Interviewer: The target is immunity protein 10 of a polymorphic toxin system from Undibacterium: MIIQFSASEAAMDTEYETVTTGVTNGEEYLLFQRHEIHGDEDDTGVYIEYQDQCQAGENIVASVSLSRNLLTVILAAPLYQRKEISSFEICLNISDAQFTALRQGLEFTFWDRMDQLLIVE

The starting design is an 85-residue minibinder: MKKKTRYWIYEVYDKNGELVSIEMAFAEEISAKKTARIITRKLELLFGIKPYAVEVVATLDLTDEEFQKVFKEVKERRKEIEARR

Predicted structure:
């Protein structure tokens, strides 16, 4: 199943050794997290979450494609719940500043596996 | 007979001790501390809520059927809390 929604906001933040990146429309959201310190014992890889902590996983992303108006995420393995979900297609209606934050957050999140991240354009 | 999976229920409080969210999380692969941090950053970054305390208030071992029922109740309760803010 492909999850589709339009996001009106995107953000990235670094606090307490964690980089958090997300998109939302105030109702639906998709979130990534990565430990800030590379190779640290707490760096367990790429975390992704859809709508709730029960619909999440670590190291389950196959690829992310980001263009100015579209974020596409393909899963290699299922979320803990809602295992029928295989991918996300998220229309981006966000500002240039928000897009820059989103891109920077994803580049950090995938720093050791950049072959899984495609920036289009 | 049916497989049960462990979940945590978290309550989230602001500086004034007011309940601002209830969250349900999968307890088998991610630690309680890491889960609490994820909840904290999600709420602040995406929803503009500033958590002061994030506490485990229940540990539940649920079948898939039981999980769906509890999860629905948690989401309904969360909406009620959000409506009061």
């Amino acid at each position: 199943m492909i999850i589709q929604f339009s996001a009106s906001e995107a953000a990235m933040d670094t606090e307490y050794e964690t980089v958090t990146t997300g998109v939302t429309n105030g109702e639906e959201y998709l979130l990534f997290q990565r430990h800030e310190i590379h190779g640290d014992e707490d760096d367990t890889g790429v975390y992704i979450e859809y709508q709730d902590q029960c619909q999440a996983g670590e190291n389950i992303v196959a690829s992310v494609s980001l263009s100015r108006n579209l974020l596409t995420v393909i899963l290699a393995a299922p979320l803990y719940q809602r295992k029928e979900i295989s991918s996300f297609e998220i229309c981006l209606n966000i500002s240039d500043a928000q897009f820059t934050a989103l891109r920077q957050g994803l580049e950090f999140t995938f720093w050791d596996r950049m072959d899984q991240l495609l920036i289009v354009e | 007979m049916k497989k049960k999976t462990r979940y945590w229920i978290y309550e989230v409080y602001d500086k004034n001790g007011e309940l601002v969210s209830i969250e349900m999380a999968f307890a088998e692969e991610i630690s309680a501390k890491k889960t609490a941090r994820i909840i904290t950053r999600k709420l602040e970054l995406l929803f503009g809520i500033k958590p002061y305390a994030v506490e485990v208030v229940a540990t539940l071992d649920l079948t898939d059927e039981e999980f769906q029922k509890v999860f629905k109740e948690v989401k309904e309760r969360r909406k009620e809390i959000e409506a009061r803010r």

Where do they meet?

Designer: The binder's first helix lies across target strands bearing Asp13, Thr20, Tyr29 and Tyr47. Its strands and second helix meet target loops around Asp52, Cys54 and Gln81. All structures and binding outcomes here are computed, not measured.

Interviewer: In the binder's second strand, Phe26 touches target Tyr80. In its first helix, Lys34 pairs with target Glu58, and Arg41 with Asp13. Does Phe26Val + Lys34Arg + Arg41Tyr raise, lower or preserve binding?

Designer: It lowers predicted binding. Val26 and Arg34 keep their partners, but Tyr41 loses the salt bridge, a plausible cause, though not isolated.

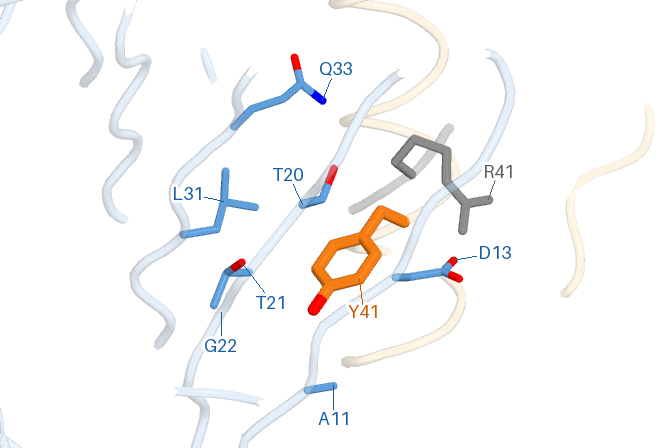
Arg41Tyr near target Asp13 and Thr20, with the old side chain gray, the new orange and target residues blue. Only one of the repeated predictions is pictured each time, with dashes for its possible hydrogen bonds; the text goes by what most predictions agree on, which may be fewer bonds.

Interviewer: Strand residue Met24 touches target Cys54, while Phe26 and loop residue Glu29 touch target Tyr80. Would Met24Pro + Phe26Glu + Glu29Lys loosen the hold?

Designer: No, the modelled hold tightens, making this the current lead. Pro24 adds contact with target Asp52, Glu26 hydrogen-bonds to target Gln81, and Lys29 stays against Tyr80. Binder Thr35 also gains hydrogen bonds to target Gln53. Any of these could contribute.

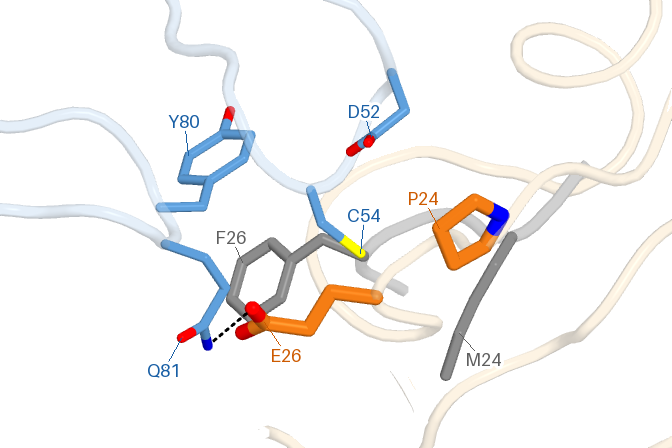
Met24Pro + Phe26Glu beside target Asp52, Cys54, Tyr80 and Gln81.

Interviewer: Arg78, in the second helix, forms a salt bridge with target Asp52. Should Arg78Lys improve the binder?

Designer: No, expect a decline. Lysine loses the bridge and only grazes target Gln51, probably because its reach is shorter.

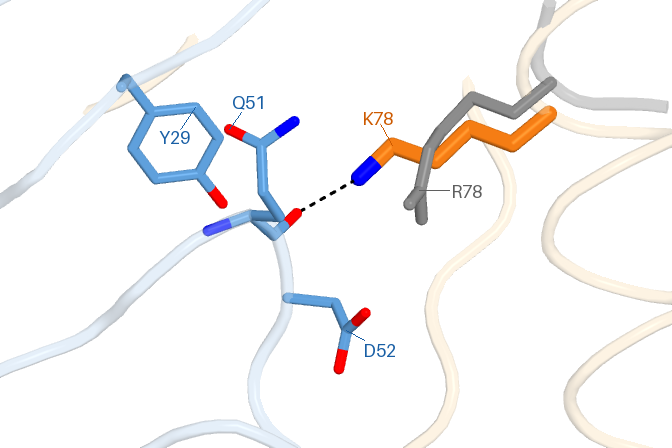
Arg78Lys near target Gln51 and Asp52.

Interviewer: Strand residue Glu23 skims target Gln51 and Asp52; first-helix Leu46 rests on target Gly22, Thr24 and Tyr29. Would binding suffer with Glu23Arg + Leu46Ala?

Designer: Yes, predicted binding suffers badly, and no reliable complex emerges for this mutant. Losing leucine's nonpolar bulk may be responsible, though Arg23 could contribute.

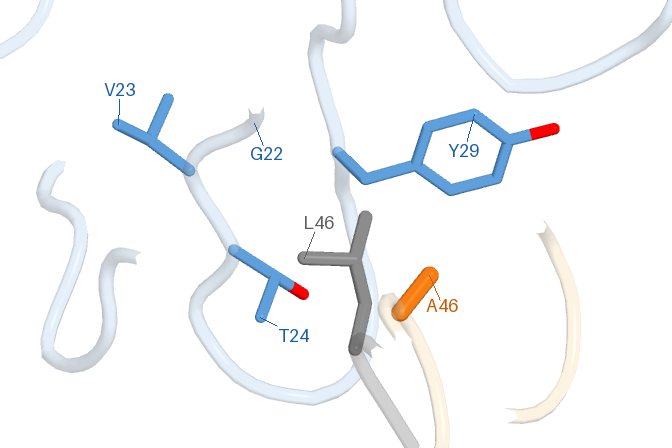
Leu46Ala beside target Gly22, Thr24 and Tyr29.

Interviewer: First-helix Lys42 hydrogen-bonds to target Tyr29 and touches Leu31. What does Lys42Glu do to binding?

Designer: It sharply lowers predicted binding, leaving the binder's placement uncertain. The target's nearby Glu49 may repel the new negative charge.

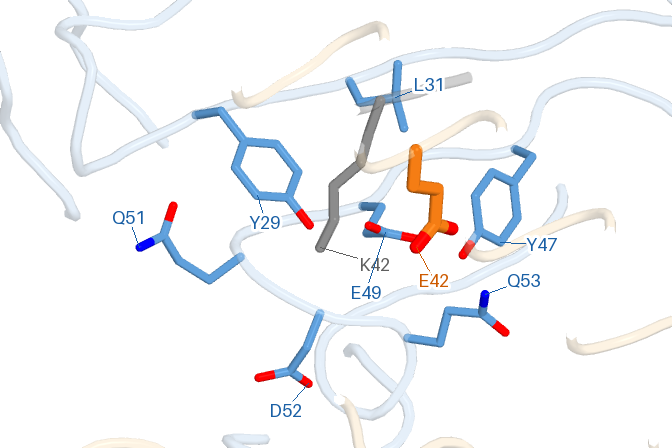
Lys42Glu, laid onto the earlier design's pose, near target Tyr29, Leu31 and Glu49.

Interviewer: Pro24 touches target Asp52 and Cys54, first-helix Ile38 touches target Tyr47 and Gln53, and Arg41 pairs with target Asp13. Would Pro24Gln + Ile38Thr + Arg41Tyr loosen the hold?

Designer: Yes, the expected hold loosens greatly. With no trustworthy structure, the contacts cannot say which change matters.

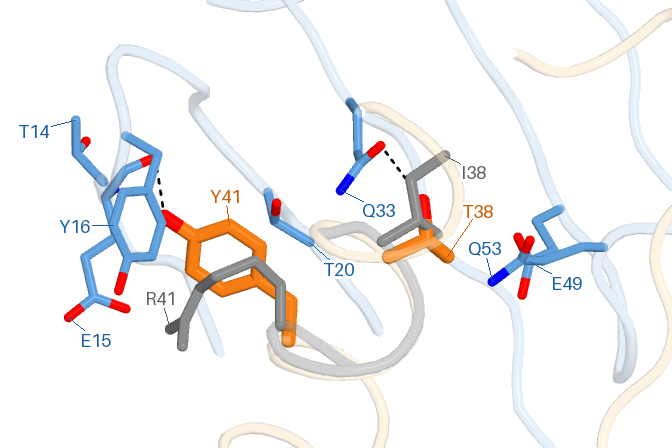
Ile38Thr + Arg41Tyr near target Glu15, Tyr16 and Gln53.

Interviewer: Phe47, in the first helix, lies against target Gly26 and Tyr29. Should Arg41Tyr + Phe47Asn, again replacing target Asp13's partner, improve things?

Designer: No, expect a steep decline, with no dependable arrangement. Removing a salt bridge and an aromatic contact together may cost too much.

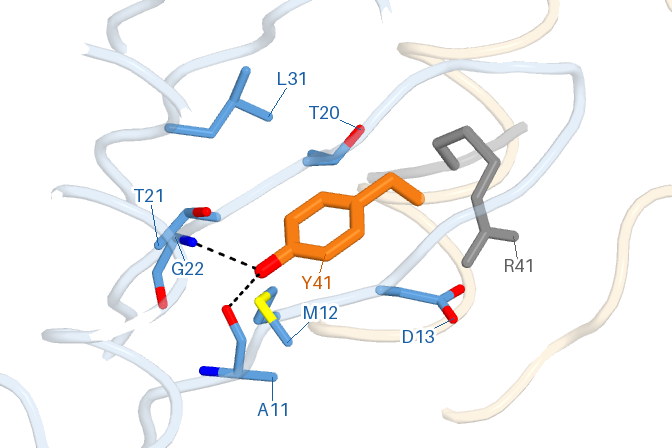
Arg41Tyr near target Ala11, Asp13 and Thr20.

Interviewer: Back to Ile38, against target Tyr47 and Gln53. Would binding suffer with Ile38Arg?

Designer: No, predicted binding holds about steady. Arginine keeps both contacts, hydrogen-bonds to target Gln33 and pairs with Glu58. However, binder Lys34 loses its own bridge to Glu58 and binder Ile30 loses packing, perhaps cancelling the gain. The current lead keeps Ile38.

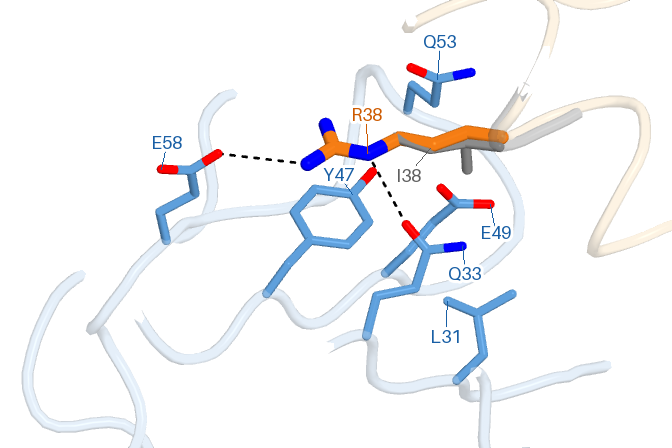
Ile38Arg among target Gln33, Tyr47, Gln53 and Glu58.

Interviewer: And Lys42, with its hydrogen bond to target Tyr29: does Lys42Val raise, lower or preserve binding?

Designer: It raises predicted binding and joins the current lead. Valine sits against Tyr29 without the hydrogen bond, suggesting this spot suits a compact nonpolar group better than either charge.

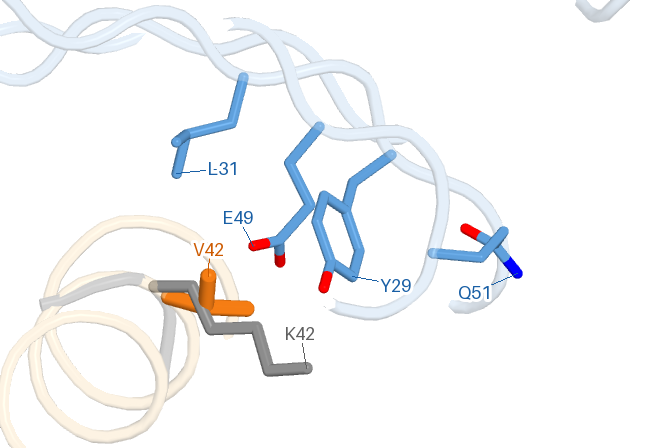
Lys42Val beside target Tyr29 and Leu31.

Interviewer: Leu46 covers target Gly22, Thr24 and Tyr29. Would Leu46Asn loosen the hold?

Designer: Yes, the modelled hold is far looser, with no credible placement. Asparagine is similar in size but polar, so this patch probably needs a hydrophobic partner.

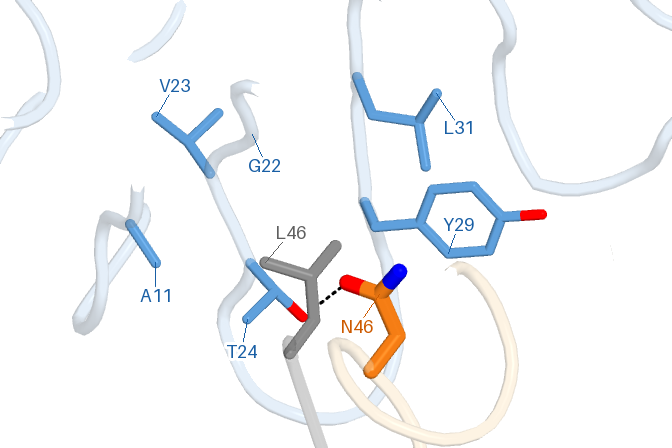
Leu46Asn near target Gly22, Thr24 and Tyr29.

Interviewer: Second-helix Phe71 touches target Asp52, Gln55 and Arg82. Should Phe71His improve the binder?

Designer: Yes, improvement is expected, and it carries forward. Histidine stays against Gln55 and hydrogen-bonds to Asp52. A polar ring seems better matched to these polar neighbors.

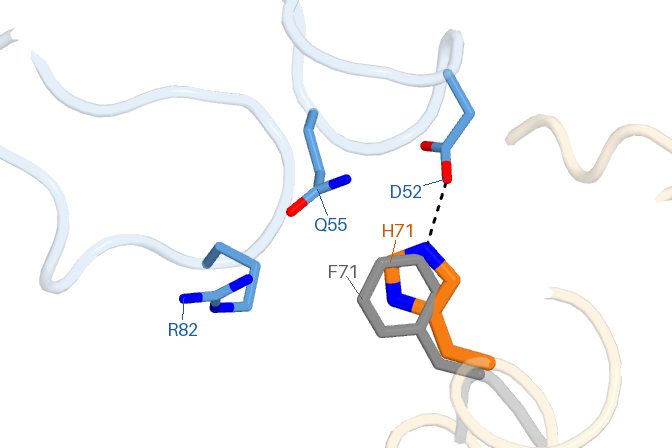
Phe71His beside target Asp52, Gln55 and Arg82.

Interviewer: First-strand Tyr7 touches target Cys54 and hydrogen-bonds to Gln81; loop residue Ile30 touches target Tyr47 and Gln53. Would binding suffer with Tyr7Phe + Ile30Leu?

Designer: No, predicted binding improves, and both enter the current lead. Phe7 rests on Cys54 and Gln81 without the hydrogen bond, while Leu30 keeps only Tyr47. These contacts don't explain the gain.

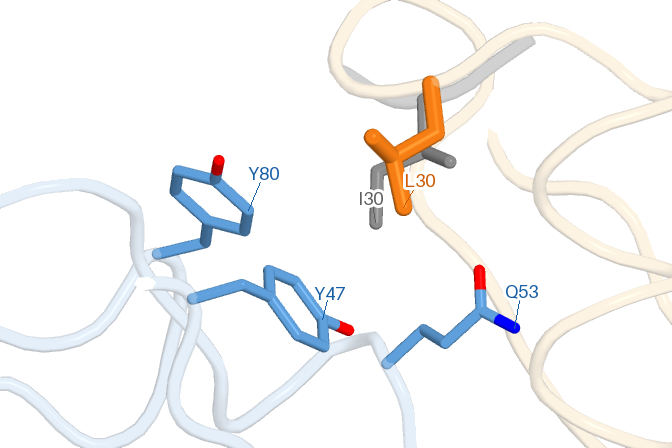
Ile30Leu near target Tyr47, Gln53 and Tyr80.

Interviewer: Glu26 hydrogen-bonds to target Gln81, Leu46 covers the target's Gly22 patch, and second-helix Phe67 touches target Cys54 and Gln81. How does Glu26Leu + Leu46Asp + Phe67Asn affect binding?

Designer: It lowers computed binding drastically, leaving no convincing complex. A penalty for burying charge at position 46 would fit the asparagine mutant's result, but all three changes may hurt.

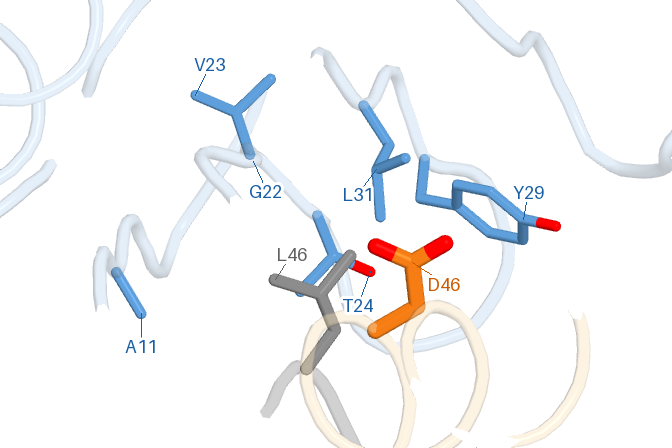
Leu46Asp, laid onto the earlier design's pose, near target Gly22, Thr24 and Tyr29.

Interviewer: Phe47 leans on target Gly26 and Tyr29. Would Phe47Ser loosen the hold?

Designer: Yes, a much looser hold is predicted. Serine, probably too small and polar, makes no lasting target contact. Binder Lys79 also loses its salt bridge to target Glu27.

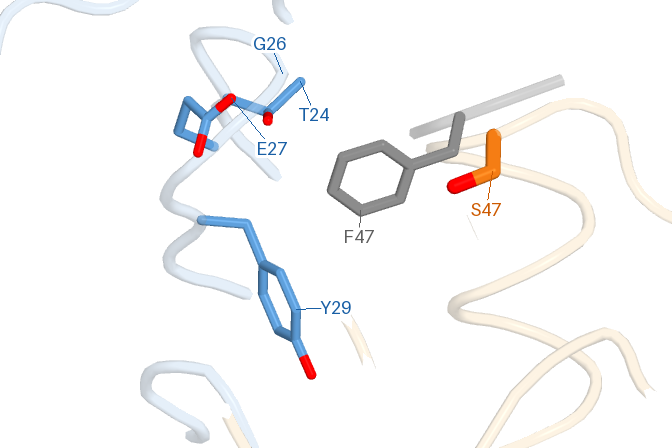
Phe47Ser near target Gly26, Glu27 and Tyr29.

Interviewer: Leu30 touches target Tyr47, Arg41 pairs with target Asp13, and first-helix Leu45 contacts target Ala11, Met12, Asp13 and Thr20. Should Leu30Ile + Arg41Lys + Leu45Val improve things?

Designer: No, expect a decline. Ile30 adds contacts and Lys41 keeps the bridge, but Val45 no longer reaches Met12, and binder Leu46 loses target Thr24. Poorer packing along the helix may be why.

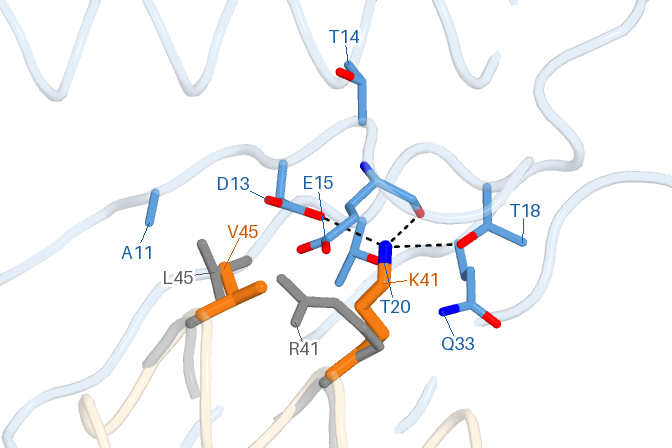
Arg41Lys + Leu45Val near target Ala11, Asp13, Glu15 and Thr20.

Interviewer: Leu45 fills that same patch, Phe67 touches target Cys54 and Gln81, and second-helix Lys75 sits near the target's like-charged Arg82. Would binding suffer with Leu45Tyr + Phe67Tyr + Lys75Tyr?

Designer: Yes, severely, by the prediction. Tyr67 keeps its contacts and Tyr75 gains hydrogen bonds, but Tyr45 engages only target Asp13. The new polar bonds apparently cannot replace leucine's fit, though the cause isn't isolated.

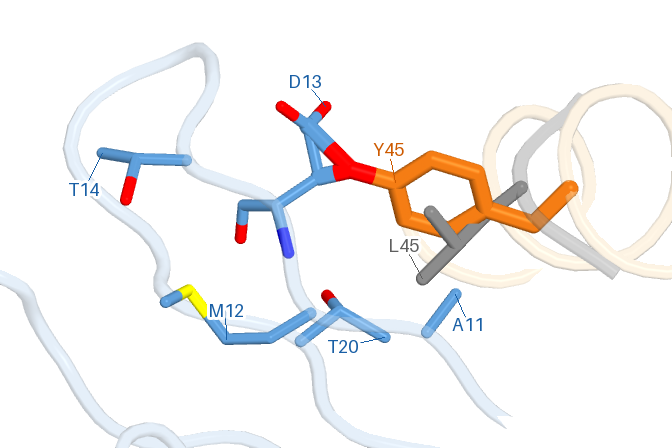
Leu45Tyr beside target Ala11, Met12, Asp13 and Thr20.

Interviewer: Lys29 touches target Tyr80, and Leu45 sits in the target's Ala11 patch. Does Lys29Met + Leu45Ile raise, lower or preserve binding?

Designer: It greatly lowers predicted binding. Met29 shifts to target Ala56 and Gly57, Ile45 loses target Met12 and Asp13, and binder Glu26 loses its hydrogen bond. Isoleucine's branching may fit poorly, or the loop change may be responsible.

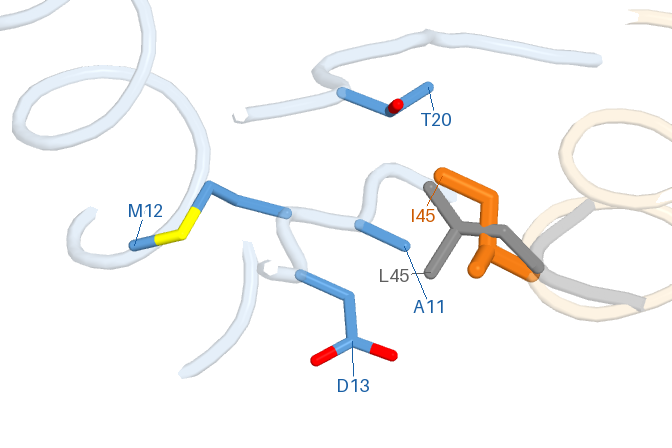
Leu45Ile beside target Ala11, Met12, Asp13 and Thr20.

Interviewer: Phe47's ring meets target Gly26 and Tyr29. Would Phe47Met loosen the hold?

Designer: Yes, the predicted hold loosens. Methionine reaches both residues, but binder Val42 loses contact with target Leu31. A flexible nonpolar chain seems to serve better than serine here, yet less well than a flat ring.

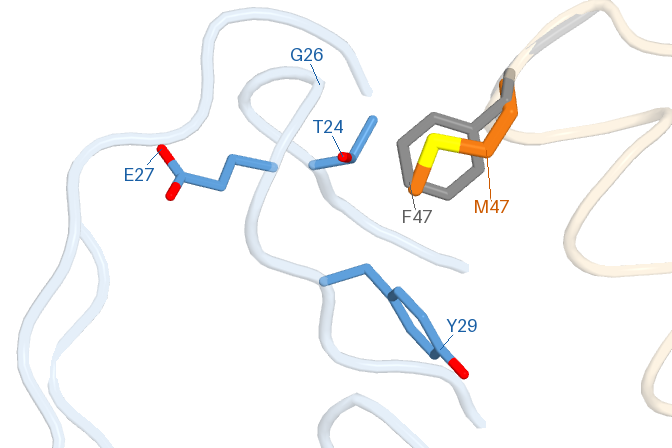
Phe47Met beside target Gly26 and Tyr29.

Interviewer: Glu26 hydrogen-bonds to target Gln81. Should Glu26Phe, restoring the starting residue, improve the binder?

Designer: No, expect a large decline. Phenylalanine touches target Cys54, Tyr80 and Gln81, but the hydrogen bond goes, as do binder Phe7's contact with Gln81 and binder Lys79's salt bridge. A specific polar contact seems worth more here than bulk.

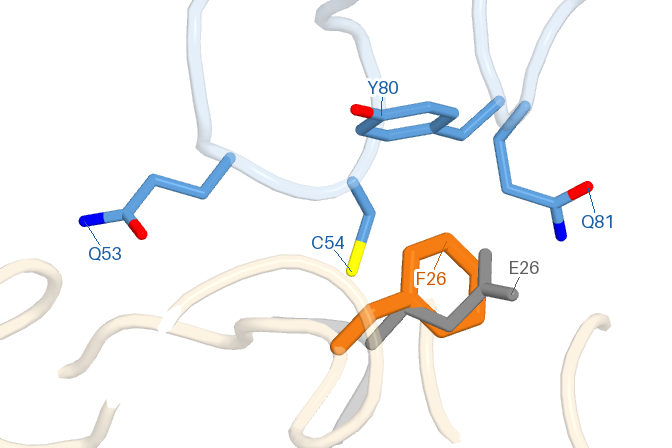
Glu26Phe beside target Cys54, Tyr80 and Gln81.

Interviewer: Which design comes out best overall?

Designer: The one carrying Tyr7Phe + Met24Pro + Phe26Glu + Glu29Lys + Ile30Leu + Lys42Val + Phe71His. It is predicted to bind far better than the start, with a confidently modelled interface: MKKKTRFWIYEVYDKNGELVSIEPAEAEKLSAKKTARIITRVLELLFGIKPYAVEVVATLDLTDEEFQKVHKEVKERRKEIEARR

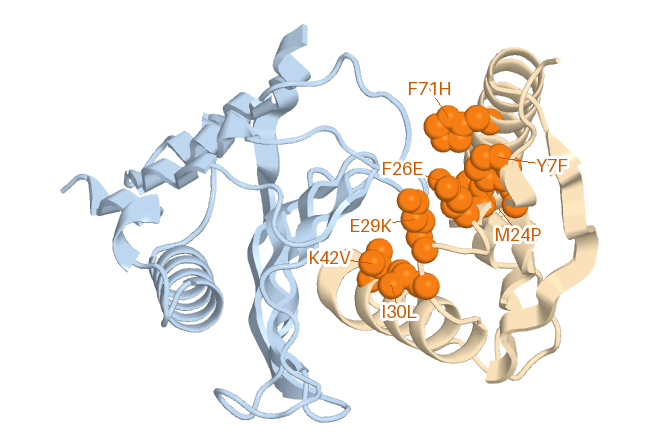
The whole final complex, with the target pale blue, the binder pale orange and side chains that differ from the start as orange spheres.

Interviewer: What does this target want from a binder?

Designer: The predictions favor a nonpolar face on the binder's first helix: compact Val42, leucines at 45 and 46, and aromatic Phe47, covering the target's surface around Ala11, Gly22 and Tyr29. Binder Phe7, Pro24 and Phe67 gather around target Cys54, though their separate contributions are unknown.

Around those patches, the predictions favor matched polar partners: Glu26 for target Gln81, His71 for target Asp52, arginine over lysine at 78 beside target Gln51, and probably a positive residue at 41 for target Asp13.

They disfavor negative charge at binder position 42, small or polar residues at 46 and 47, and phenylalanine in place of Glu26. Every mutant with Tyr41 or without Leu45 also fares worse in the predictions, although always alongside other changes.